# Mutating a minibinder against a ComF family protein

The target is a ComF family protein from Geothrix.

Target sequence: MSNNRCPRCALVHGDEACPEATAWELGDALWDYHGGRPPLGALLLPGIKQGEAGWRQALLGRVAKAPLPAWAAEVDAVTAAPSTLHRRWLRGFDLGGEAGRLIAGRLGRPFEATLTKGWLAGRQAARTESERRRLRRRAIALRRGCLPRGIILLVDDVWTTGTTLLRCAQALMEGGAGEVRVLTLFRAL

Starting binder sequence: DKELEKKLEKAVKELRKDVKPIFKAHDNDELTDKEFLKALKKPVKKVTKEFGLTPAELSVVKLFVSS

Predicted starting complex, target first:
Amino acid sequence: MSNNRCPRCALVHGDEACPEATAWELGDALWDYHGGRPPLGALLLPGIKQGEAGWRQALLGRVAKAPLPAWAAEVDAVTAAPSTLHRRWLRGFDLGGEAGRLIAGRLGRPFEATLTKGWLAGRQAARTESERRRLRRRAIALRRGCLPRGIILLVDDVWTTGTTLLRCAQALMEGGAGEVRVLTLFRAL
Amino acid sequence: DKELEKKLEKAVKELRKDVKPIFKAHDNDELTDKEFLKALKKPVKKVTKEFGLTPAELSVVKLFVSS
């Protein structure tokens, strides 16, 4: 399934070192697509006649059964990227969180809602109001009282540029995680 | 149903094109959250009408519209 894909970025690229900036060595996705042609037929059309709940339930059923990379079984806990305004508009629900909970259950590991929209208070004093507002929109931090430790599996729904994943992984590592591994439902090629 | 799949693929492509500058403007702090959500209504209405999308079909389309 992930033959010839880079073990860091899950893209097919040349023999050279992975060009993607990542904070992880192991990243993969359950399904991929390219050319703007998502895998609608086998994955998303089942259940669509029963409304939003129907196709969502069908998709999550596929997540419950999809092969996982062997290295996912080695993690100590699972977390998910936080919901953002763009994601809430795109999905209408927390698909990444729901998938993360299912995957944690499959692995027999705890799911922890470790990440949230961040706070950059000390850094805001050195910037314009516009820059501070933009940083607040994109900031990701640990939820209060969360102390990630060991190997953390970061789950998200769609991996495109990886910018959100990088910010999440950086926050986890800065918070004390020993390693972050990434698994998404879809990888845009 | 291959006809439905083809319709939804076209809708994804069209909606992605229409909302991409709105997402970019919001990321660049050119729109508030309220302005962002309001600006998305017109492209959604257009694509929904053009392709005859049900609410469930629209929600599938939206899953893949932005990165």

Every structure and binding effect described here is a computer prediction, not a measurement.

## Variant 1: p.Ser66Pro and p.Ser67His

Q: After p.Ser66Pro and p.Ser67His in its tail, how well does this binder bind?

A: Probably about as well as before, according to the prediction. Binder residue 66 moves from target Leu90 to Thr160, while residue 67 trades its backbone hydrogen bond to target Thr160 for packing against His86. The exchanges may offset each other. The starting design remains the reference, meaning the best design so far.

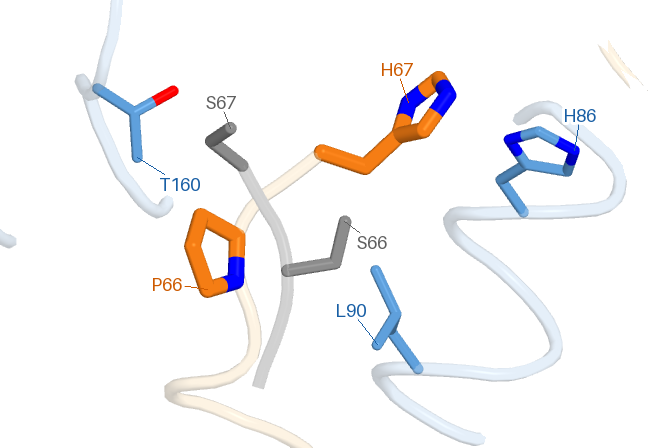
Close-up of p.Ser66Pro and p.Ser67His, with old side chains gray, new ones orange, and target His86, Leu90 and Thr160 blue. Here and below, any dashes link polar atoms that lie close in one sampled model; the text goes by what most predictions agree on, which may be fewer bonds.

## Variant 2: p.Asp29Gly and p.Ser66Pro

Q: Do p.Asp29Gly and p.Ser66Pro weaken binding?

A: No, they are predicted to strengthen it. In the loop after binder helix 1, Gly29 gives up salt bridges to target Arg133 and Arg137. Pro66 again shifts to target Thr160, which loses its hydrogen bond to binder Ser67. These contacts do not explain the gain, though glycine might ease the turn. Both mutations enter the reference.

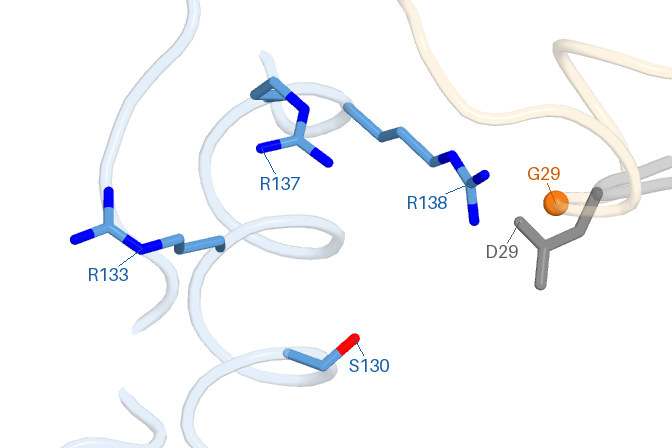
The site of p.Asp29Gly, with target Ser130, Arg133, Arg137 and Arg138.

## Variant 3: p.Gly29Ser, p.Asp33Glu and p.Lys62Pro

Q: Is binding to the target enhanced by p.Gly29Ser, p.Asp33Glu and p.Lys62Pro?

A: No, predicted binding is greatly diminished, and no reliable bound structure emerges. In the reference, binder Asp33 pairs with target Arg137, and binder Lys62 hydrogen-bonds to the backbone of target Trp89. Proline cannot supply that bond and may distort helix 3, but the other mutations could contribute. None is kept.

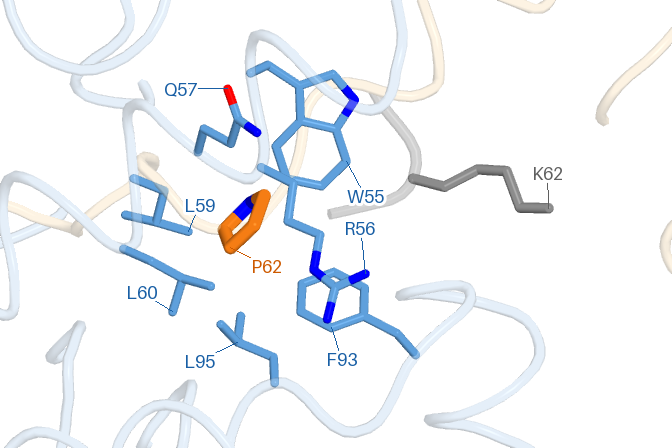
Overlay of p.Lys62Pro on the earlier design's pose, with target residues including Trp55, Phe93 and Leu95.

## Variant 4: p.Leu8Glu, p.Asp27Glu and p.Val65Ala

Q: Would you expect p.Leu8Glu, p.Asp27Glu and p.Val65Ala to destabilise the binder–target complex?

A: Yes, severe destabilisation is predicted, and the binder cannot be placed with confidence. Binder Leu8 and Val65 previously rest against target Leu40 and Leu90 respectively, whereas Asp27 only grazes the target. Charging one hydrophobic side chain and shortening another plausibly spoils that packing. The reference stands.

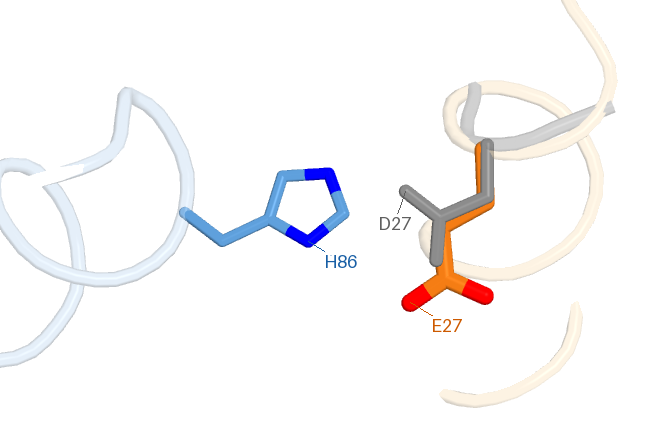
Overlay of p.Asp27Glu on the earlier design's pose, with target His86.

## Variant 5: p.Pro55Tyr and p.Ser67Met

Q: After p.Pro55Tyr and p.Ser67Met, how well does this binder bind?

A: It is expected to bind about as well as before. In helix 3, Tyr55 leans on target Glu52, which proline hardly reaches. Met67 hydrogen-bonds through its backbone to target Thr160, while binder Pro66 leaves that residue for target Leu90. The new contacts bring no evident advantage, and neither mutation is retained.

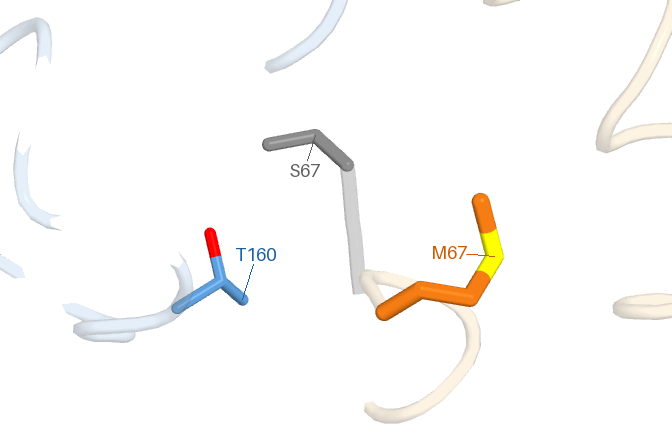
View of p.Ser67Met and target Thr160, with the old binder laid onto the new pose.

## Variant 6: p.Val19His, p.Val60Thr and p.Leu63Phe

Q: Do p.Val19His, p.Val60Thr and p.Leu63Phe weaken binding?

A: Yes, modelled binding falls sharply, leaving no trustworthy pose. In the reference, binder Val19 skims target Trp89, while Val60 and Leu63 in helix 3 both press against target Trp55. Polar groups replacing the valines, or a rigid ring at 63, may fit these hydrophobic surroundings poorly. All three are discarded.

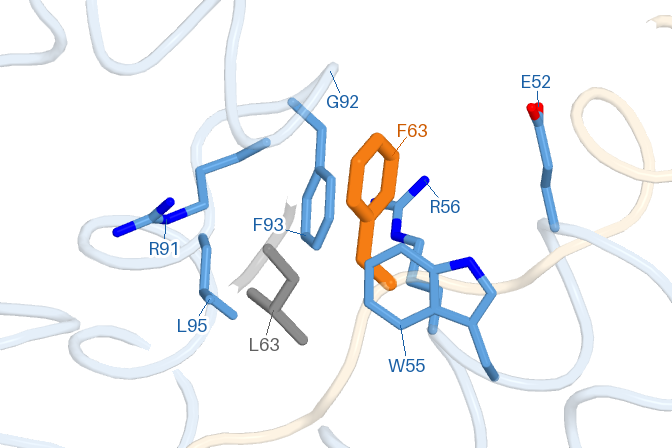
Overlay of p.Leu63Phe on the earlier design's pose, with target residues including Trp55, Arg91 and Leu95.

## Variant 7: p.Ser59Thr and p.Lys62Gln

Q: Is binding enhanced by p.Ser59Thr and p.Lys62Gln in helix 3?

A: No, computed binding is diminished. Thr59 still touches target Glu52 and Trp55 but lacks serine's hydrogen bond to the latter, perhaps because its methyl group reorients the hydroxyl. Gln62 keeps the bond to target Trp89 but stops packing against it. Binder Asp33 also loses its salt bridge to target Arg137. The reference is unchanged.

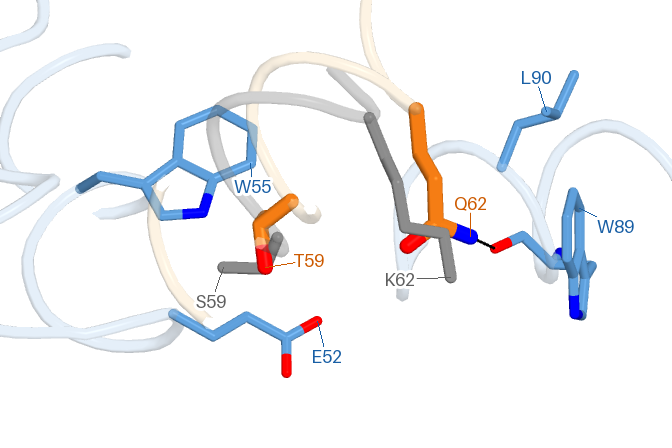
The sites of p.Ser59Thr and p.Lys62Gln, with target Glu52, Trp55, Trp89 and Leu90.

## Variant 8: p.Phe23Tyr and p.Ala56Ile

Q: Would you expect p.Phe23Tyr and p.Ala56Ile to destabilise the complex?

A: Yes, it is predicted to be much less stable. Phe23 in helix 1 nestles among target His86, Trp89 and Leu90. Tyrosine retains only His86, suggesting that its hydroxyl is poorly accommodated. In helix 3, Ile56 gains target Ile48, but binder Glu5 and Leu8 let go of target Leu40. Neither mutation is kept.

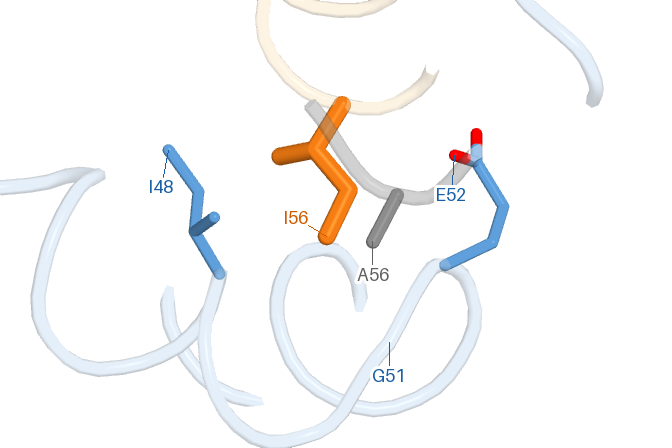
Close-up of p.Ala56Ile, with target Ile48, Gly51 and Glu52.

## Variant 9: p.Leu8Glu, p.Phe23Trp and p.Gly29Arg

Q: After p.Leu8Glu, p.Phe23Trp and p.Gly29Arg, how well does this binder bind?

A: Probably far less well, as the prediction finds no dependable arrangement. Glu8 would bring charge beside target Leu40, Trp23 may overfill phenylalanine's niche, and Arg29 could repel target Arg133 and Arg137. These possible causes cannot be separated, and the reference stands.

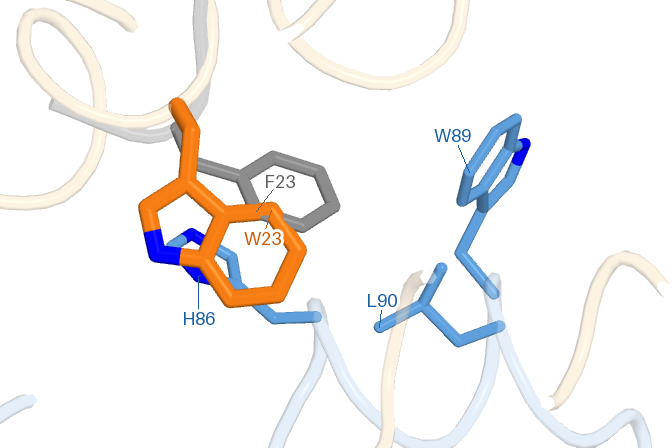
Overlay of p.Phe23Trp on the earlier design's pose, with target His86, Trp89 and Leu90.

## Variant 10: p.Leu63Met and p.Val65Ile

Q: Do p.Leu63Met and p.Val65Ile weaken binding?

A: No, they strengthen predicted binding. Met63 keeps leucine's contacts with target Trp55 and Arg91 and extends to Leu95 and Phe186. Its flexible, unbranched chain may reach further into this largely hydrophobic patch. In the tail, Ile65 preserves valine's contacts with target Leu90 and Arg91. Although binder Leu8 slips off target Leu40, both mutations join the reference.

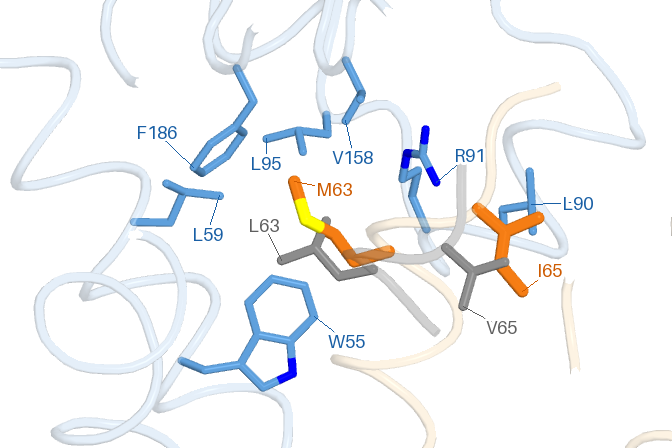
View of p.Leu63Met and p.Val65Ile, with target residues including Trp55, Leu90, Arg91, Leu95 and Phe186.

## Variant 11: p.Glu9Ile and p.Pro66Lys

Q: Is binding enhanced by p.Glu9Ile and p.Pro66Lys?

A: Yes, modelled binding is enhanced. Ile9 in helix 1 only brushes target Arg37 and Leu40, while residue 66 switches from target Thr160 to Leu90. The benefit may be indirect: binder Glu5 and Gly29 gain hydrogen bonds to target Gly41 and Ser130 respectively, although binder Lys62 and Ile65 lose theirs to target Arg91. Both mutations are carried forward.

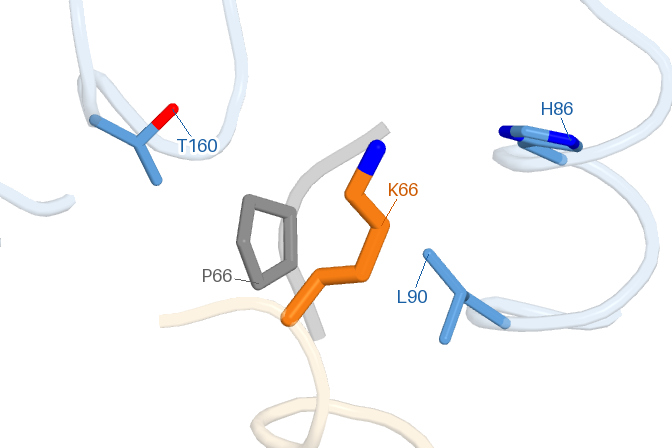
The site of p.Pro66Lys, with target His86, Leu90 and Thr160.

## Variant 12: p.Leu8Met and p.Leu31Arg

Q: Would you expect p.Leu8Met and p.Leu31Arg to destabilise the complex?

A: Yes, destabilisation is expected. Met8 settles more firmly against target Leu45 and Ile48, and loop residue 31 keeps its backbone hydrogen bond to target Arg137. However, binder Lys62 loses its packing against target Leu90, and the added positive charge may be unwelcome near the target's arginines. Neither mutation is retained.

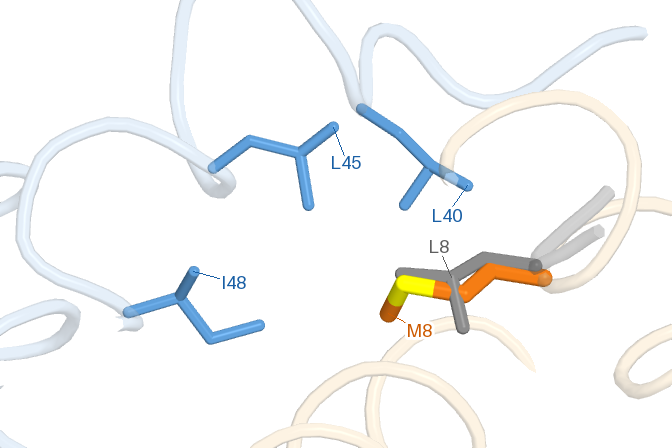
Close-up of p.Leu8Met, with target Leu40, Leu45 and Ile48.

## Variant 13: p.Phe23Leu and p.Lys66Leu

Q: After p.Phe23Leu and p.Lys66Leu, how well does this binder bind?

A: It is predicted to bind much less well. Leu23 holds on to target His86 but loses Trp89 and Leu90, whereas Leu66 touches target Leu90 just as lysine does. Losing the broad aromatic face at 23 is therefore the likelier cause, though it is not tested alone. The reference stays.

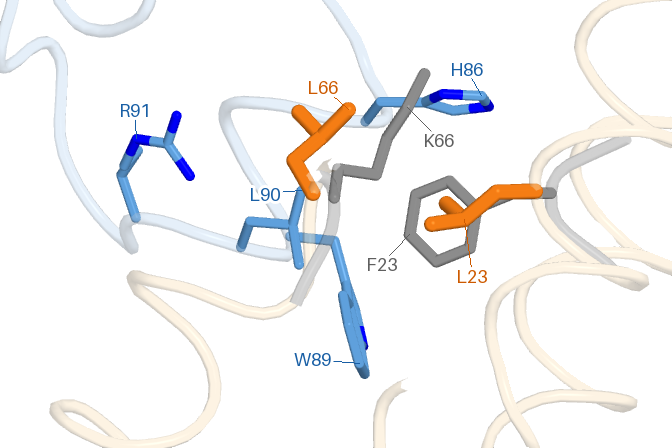
View of p.Phe23Leu and p.Lys66Leu, with target His86, Trp89, Leu90 and Arg91.

## Variant 14: p.Asp27Thr, p.Phe64Met and p.Ser67Ala

Q: Do p.Asp27Thr, p.Phe64Met and p.Ser67Ala weaken binding?

A: No, computed binding is stronger. Yet Thr27 forfeits a salt bridge to target Arg138, and Ala67 leaves target Tyr33. Met64, ending helix 3, keeps target Leu40 and Leu44 but loses Tyr33, Pro38 and Pro39. Helix 1 may now seat better: binder Leu8 and Ile9 engage target Leu40, and binder Glu5 trades its bond to target Gly41 for packing against Leu45. All three mutations enter the reference.

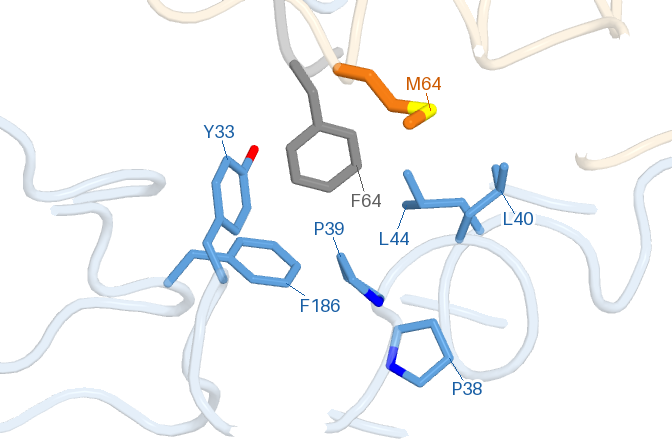
The site of p.Phe64Met, with target Tyr33, Pro38, Pro39, Leu40, Leu44 and Phe186.

## Variant 15: p.Leu8Ile, p.Thr32Leu and p.Lys62Glu

Q: Is binding enhanced by p.Leu8Ile, p.Thr32Leu and p.Lys62Glu?

A: No, predicted binding is greatly diminished. Ile8 and loop residue Leu32 maintain contact with target Leu40 and Arg133 respectively. Glu62 loses the hydrogen bond to the backbone of target Trp89, presumably because a carboxylate cannot replace lysine as a donor. Binder Phe23 also parts from target Leu90, and a new salt bridge from binder Lys66 to target Asp157 does not compensate. The variant is dropped.

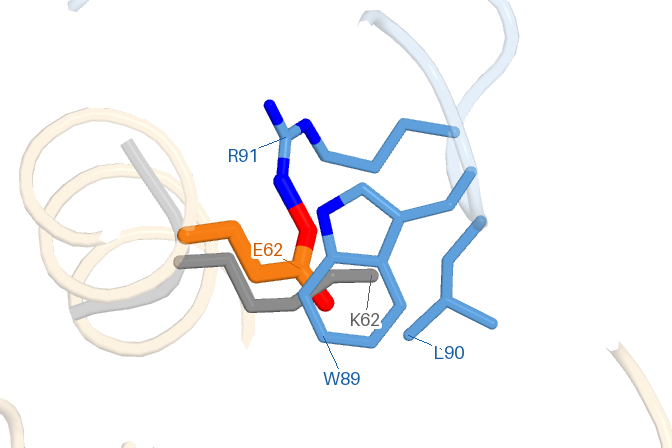
Close-up of p.Lys62Glu, with target Trp89, Leu90 and Arg91.

## Variant 16: p.Thr27Asp and p.Ala67Pro

Q: Would you expect p.Thr27Asp and p.Ala67Pro to destabilise the complex?

A: No, modelled stability stays about the same. Asp27 restores the salt bridge to target Arg138, and Pro67 lies against target Val158 and Thr160, while binder Ile9 loses target Leu40. Such peripheral gains seem to add little overall. The reference is unchanged.

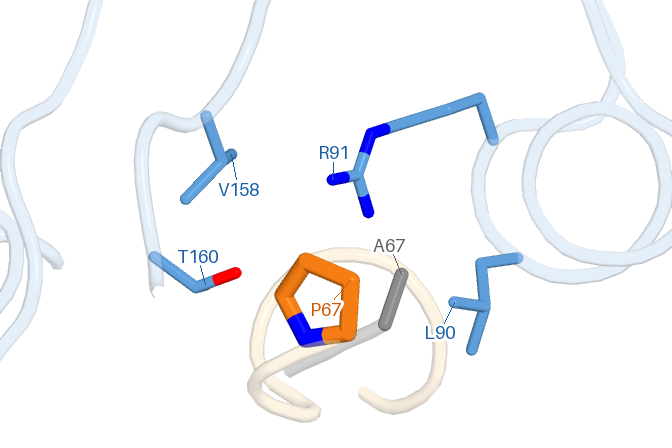
View of p.Ala67Pro, with target Leu90, Arg91, Val158 and Thr160.

## Variant 17: p.Pro55Ser and p.Ala56Met

Q: After p.Pro55Ser and p.Ala56Met, how well does this binder bind?

A: Probably less well, by the prediction. Ser55, like proline, scarcely meets target Glu52. Met56 spreads beyond target Gly51 to Ile48 and Glu52, but binder Glu5, Leu8 and Ile9 all lose target Leu40. As in variant 8, bulk at 56 may lever helix 1 out of place. Neither mutation is kept.

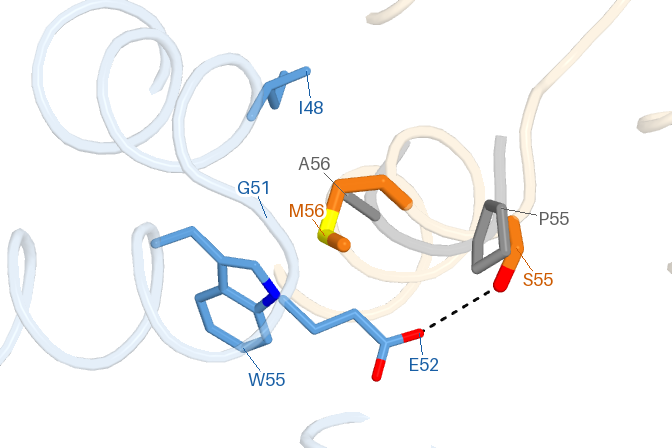
The sites of p.Pro55Ser and p.Ala56Met, with target Ile48, Gly51, Glu52 and Trp55.

## Variant 18: p.His26Glu and p.Glu57Trp

Q: Do p.His26Glu and p.Glu57Trp weaken binding?

A: Yes, a large loss is predicted. Late in helix 1, Glu26 gains a salt bridge to target Arg137 and still hydrogen-bonds to His86, but lacks histidine's packing against that ring. In helix 3, Trp57 presses on target Ile48, while binder Glu5 and Leu8 lose target Leu40, perhaps again through crowding. Both mutations are discarded.

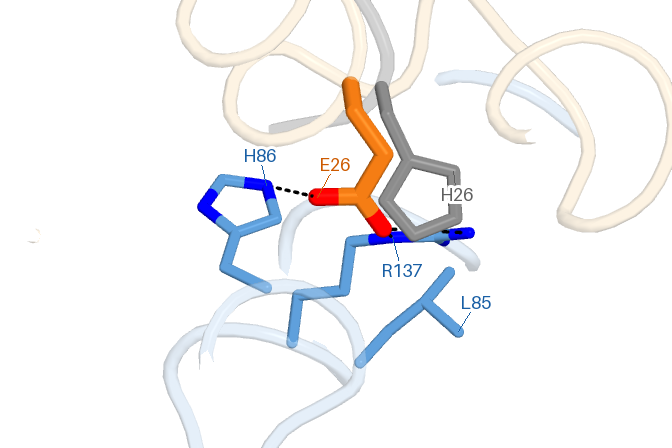
Close-up of p.His26Glu, with target Leu85, His86 and Arg137.

## The resulting design

The best design overall is variant 14, predicted to bind far better than the start. It carries p.Glu9Ile, p.Asp27Thr, p.Asp29Gly, p.Leu63Met, p.Phe64Met, p.Val65Ile, p.Ser66Lys and p.Ser67Ala.

Final binder sequence: DKELEKKLIKAVKELRKDVKPIFKAHTNGELTDKEFLKALKKPVKKVTKEFGLTPAELSVVKMMIKA

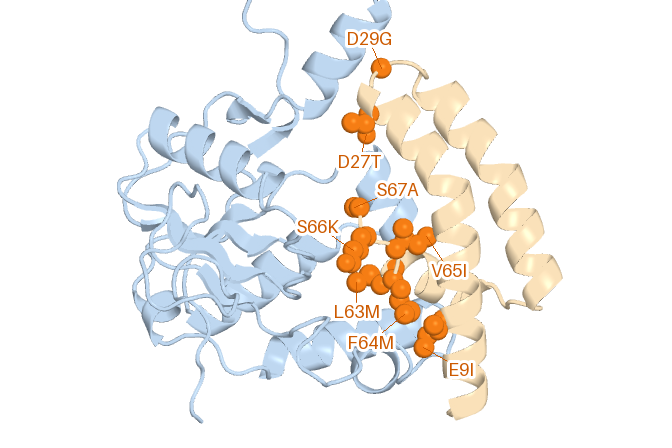
The whole final complex, with the target pale blue, the binder pale orange, and side chains that differ from the start as orange spheres.

## What this target wants from a binder

Because the mutations come in groups, preferences at single positions are inferences. The predictions favor hydrophobic cover for target Leu85, His86, Trp89 and Leu90, supplied by binder Phe23 together with Phe36, Leu37, Leu40 and Val44 of helix 2. Around this patch they favor binder His26 and Asp33 facing target Arg137, glycine at loop position 29, and binder Lys62 both packing against and hydrogen-bonding to target Trp89.

Along helix 3, they favor small side chains at 56 and 59, hydrophobic Val60, and flexible methionines at 63 and 64, followed by Ile65. Nonpolar residues at binder positions 8 and 9 suit target Leu40.

They argue against replacing binder Phe23 or Lys62, adding bulk at 56 or 57, placing charge at 8, or bringing arginine near the target's own arginines. Extra salt bridges and tail contacts do not reliably improve predicted binding, so preserving the central packing comes first.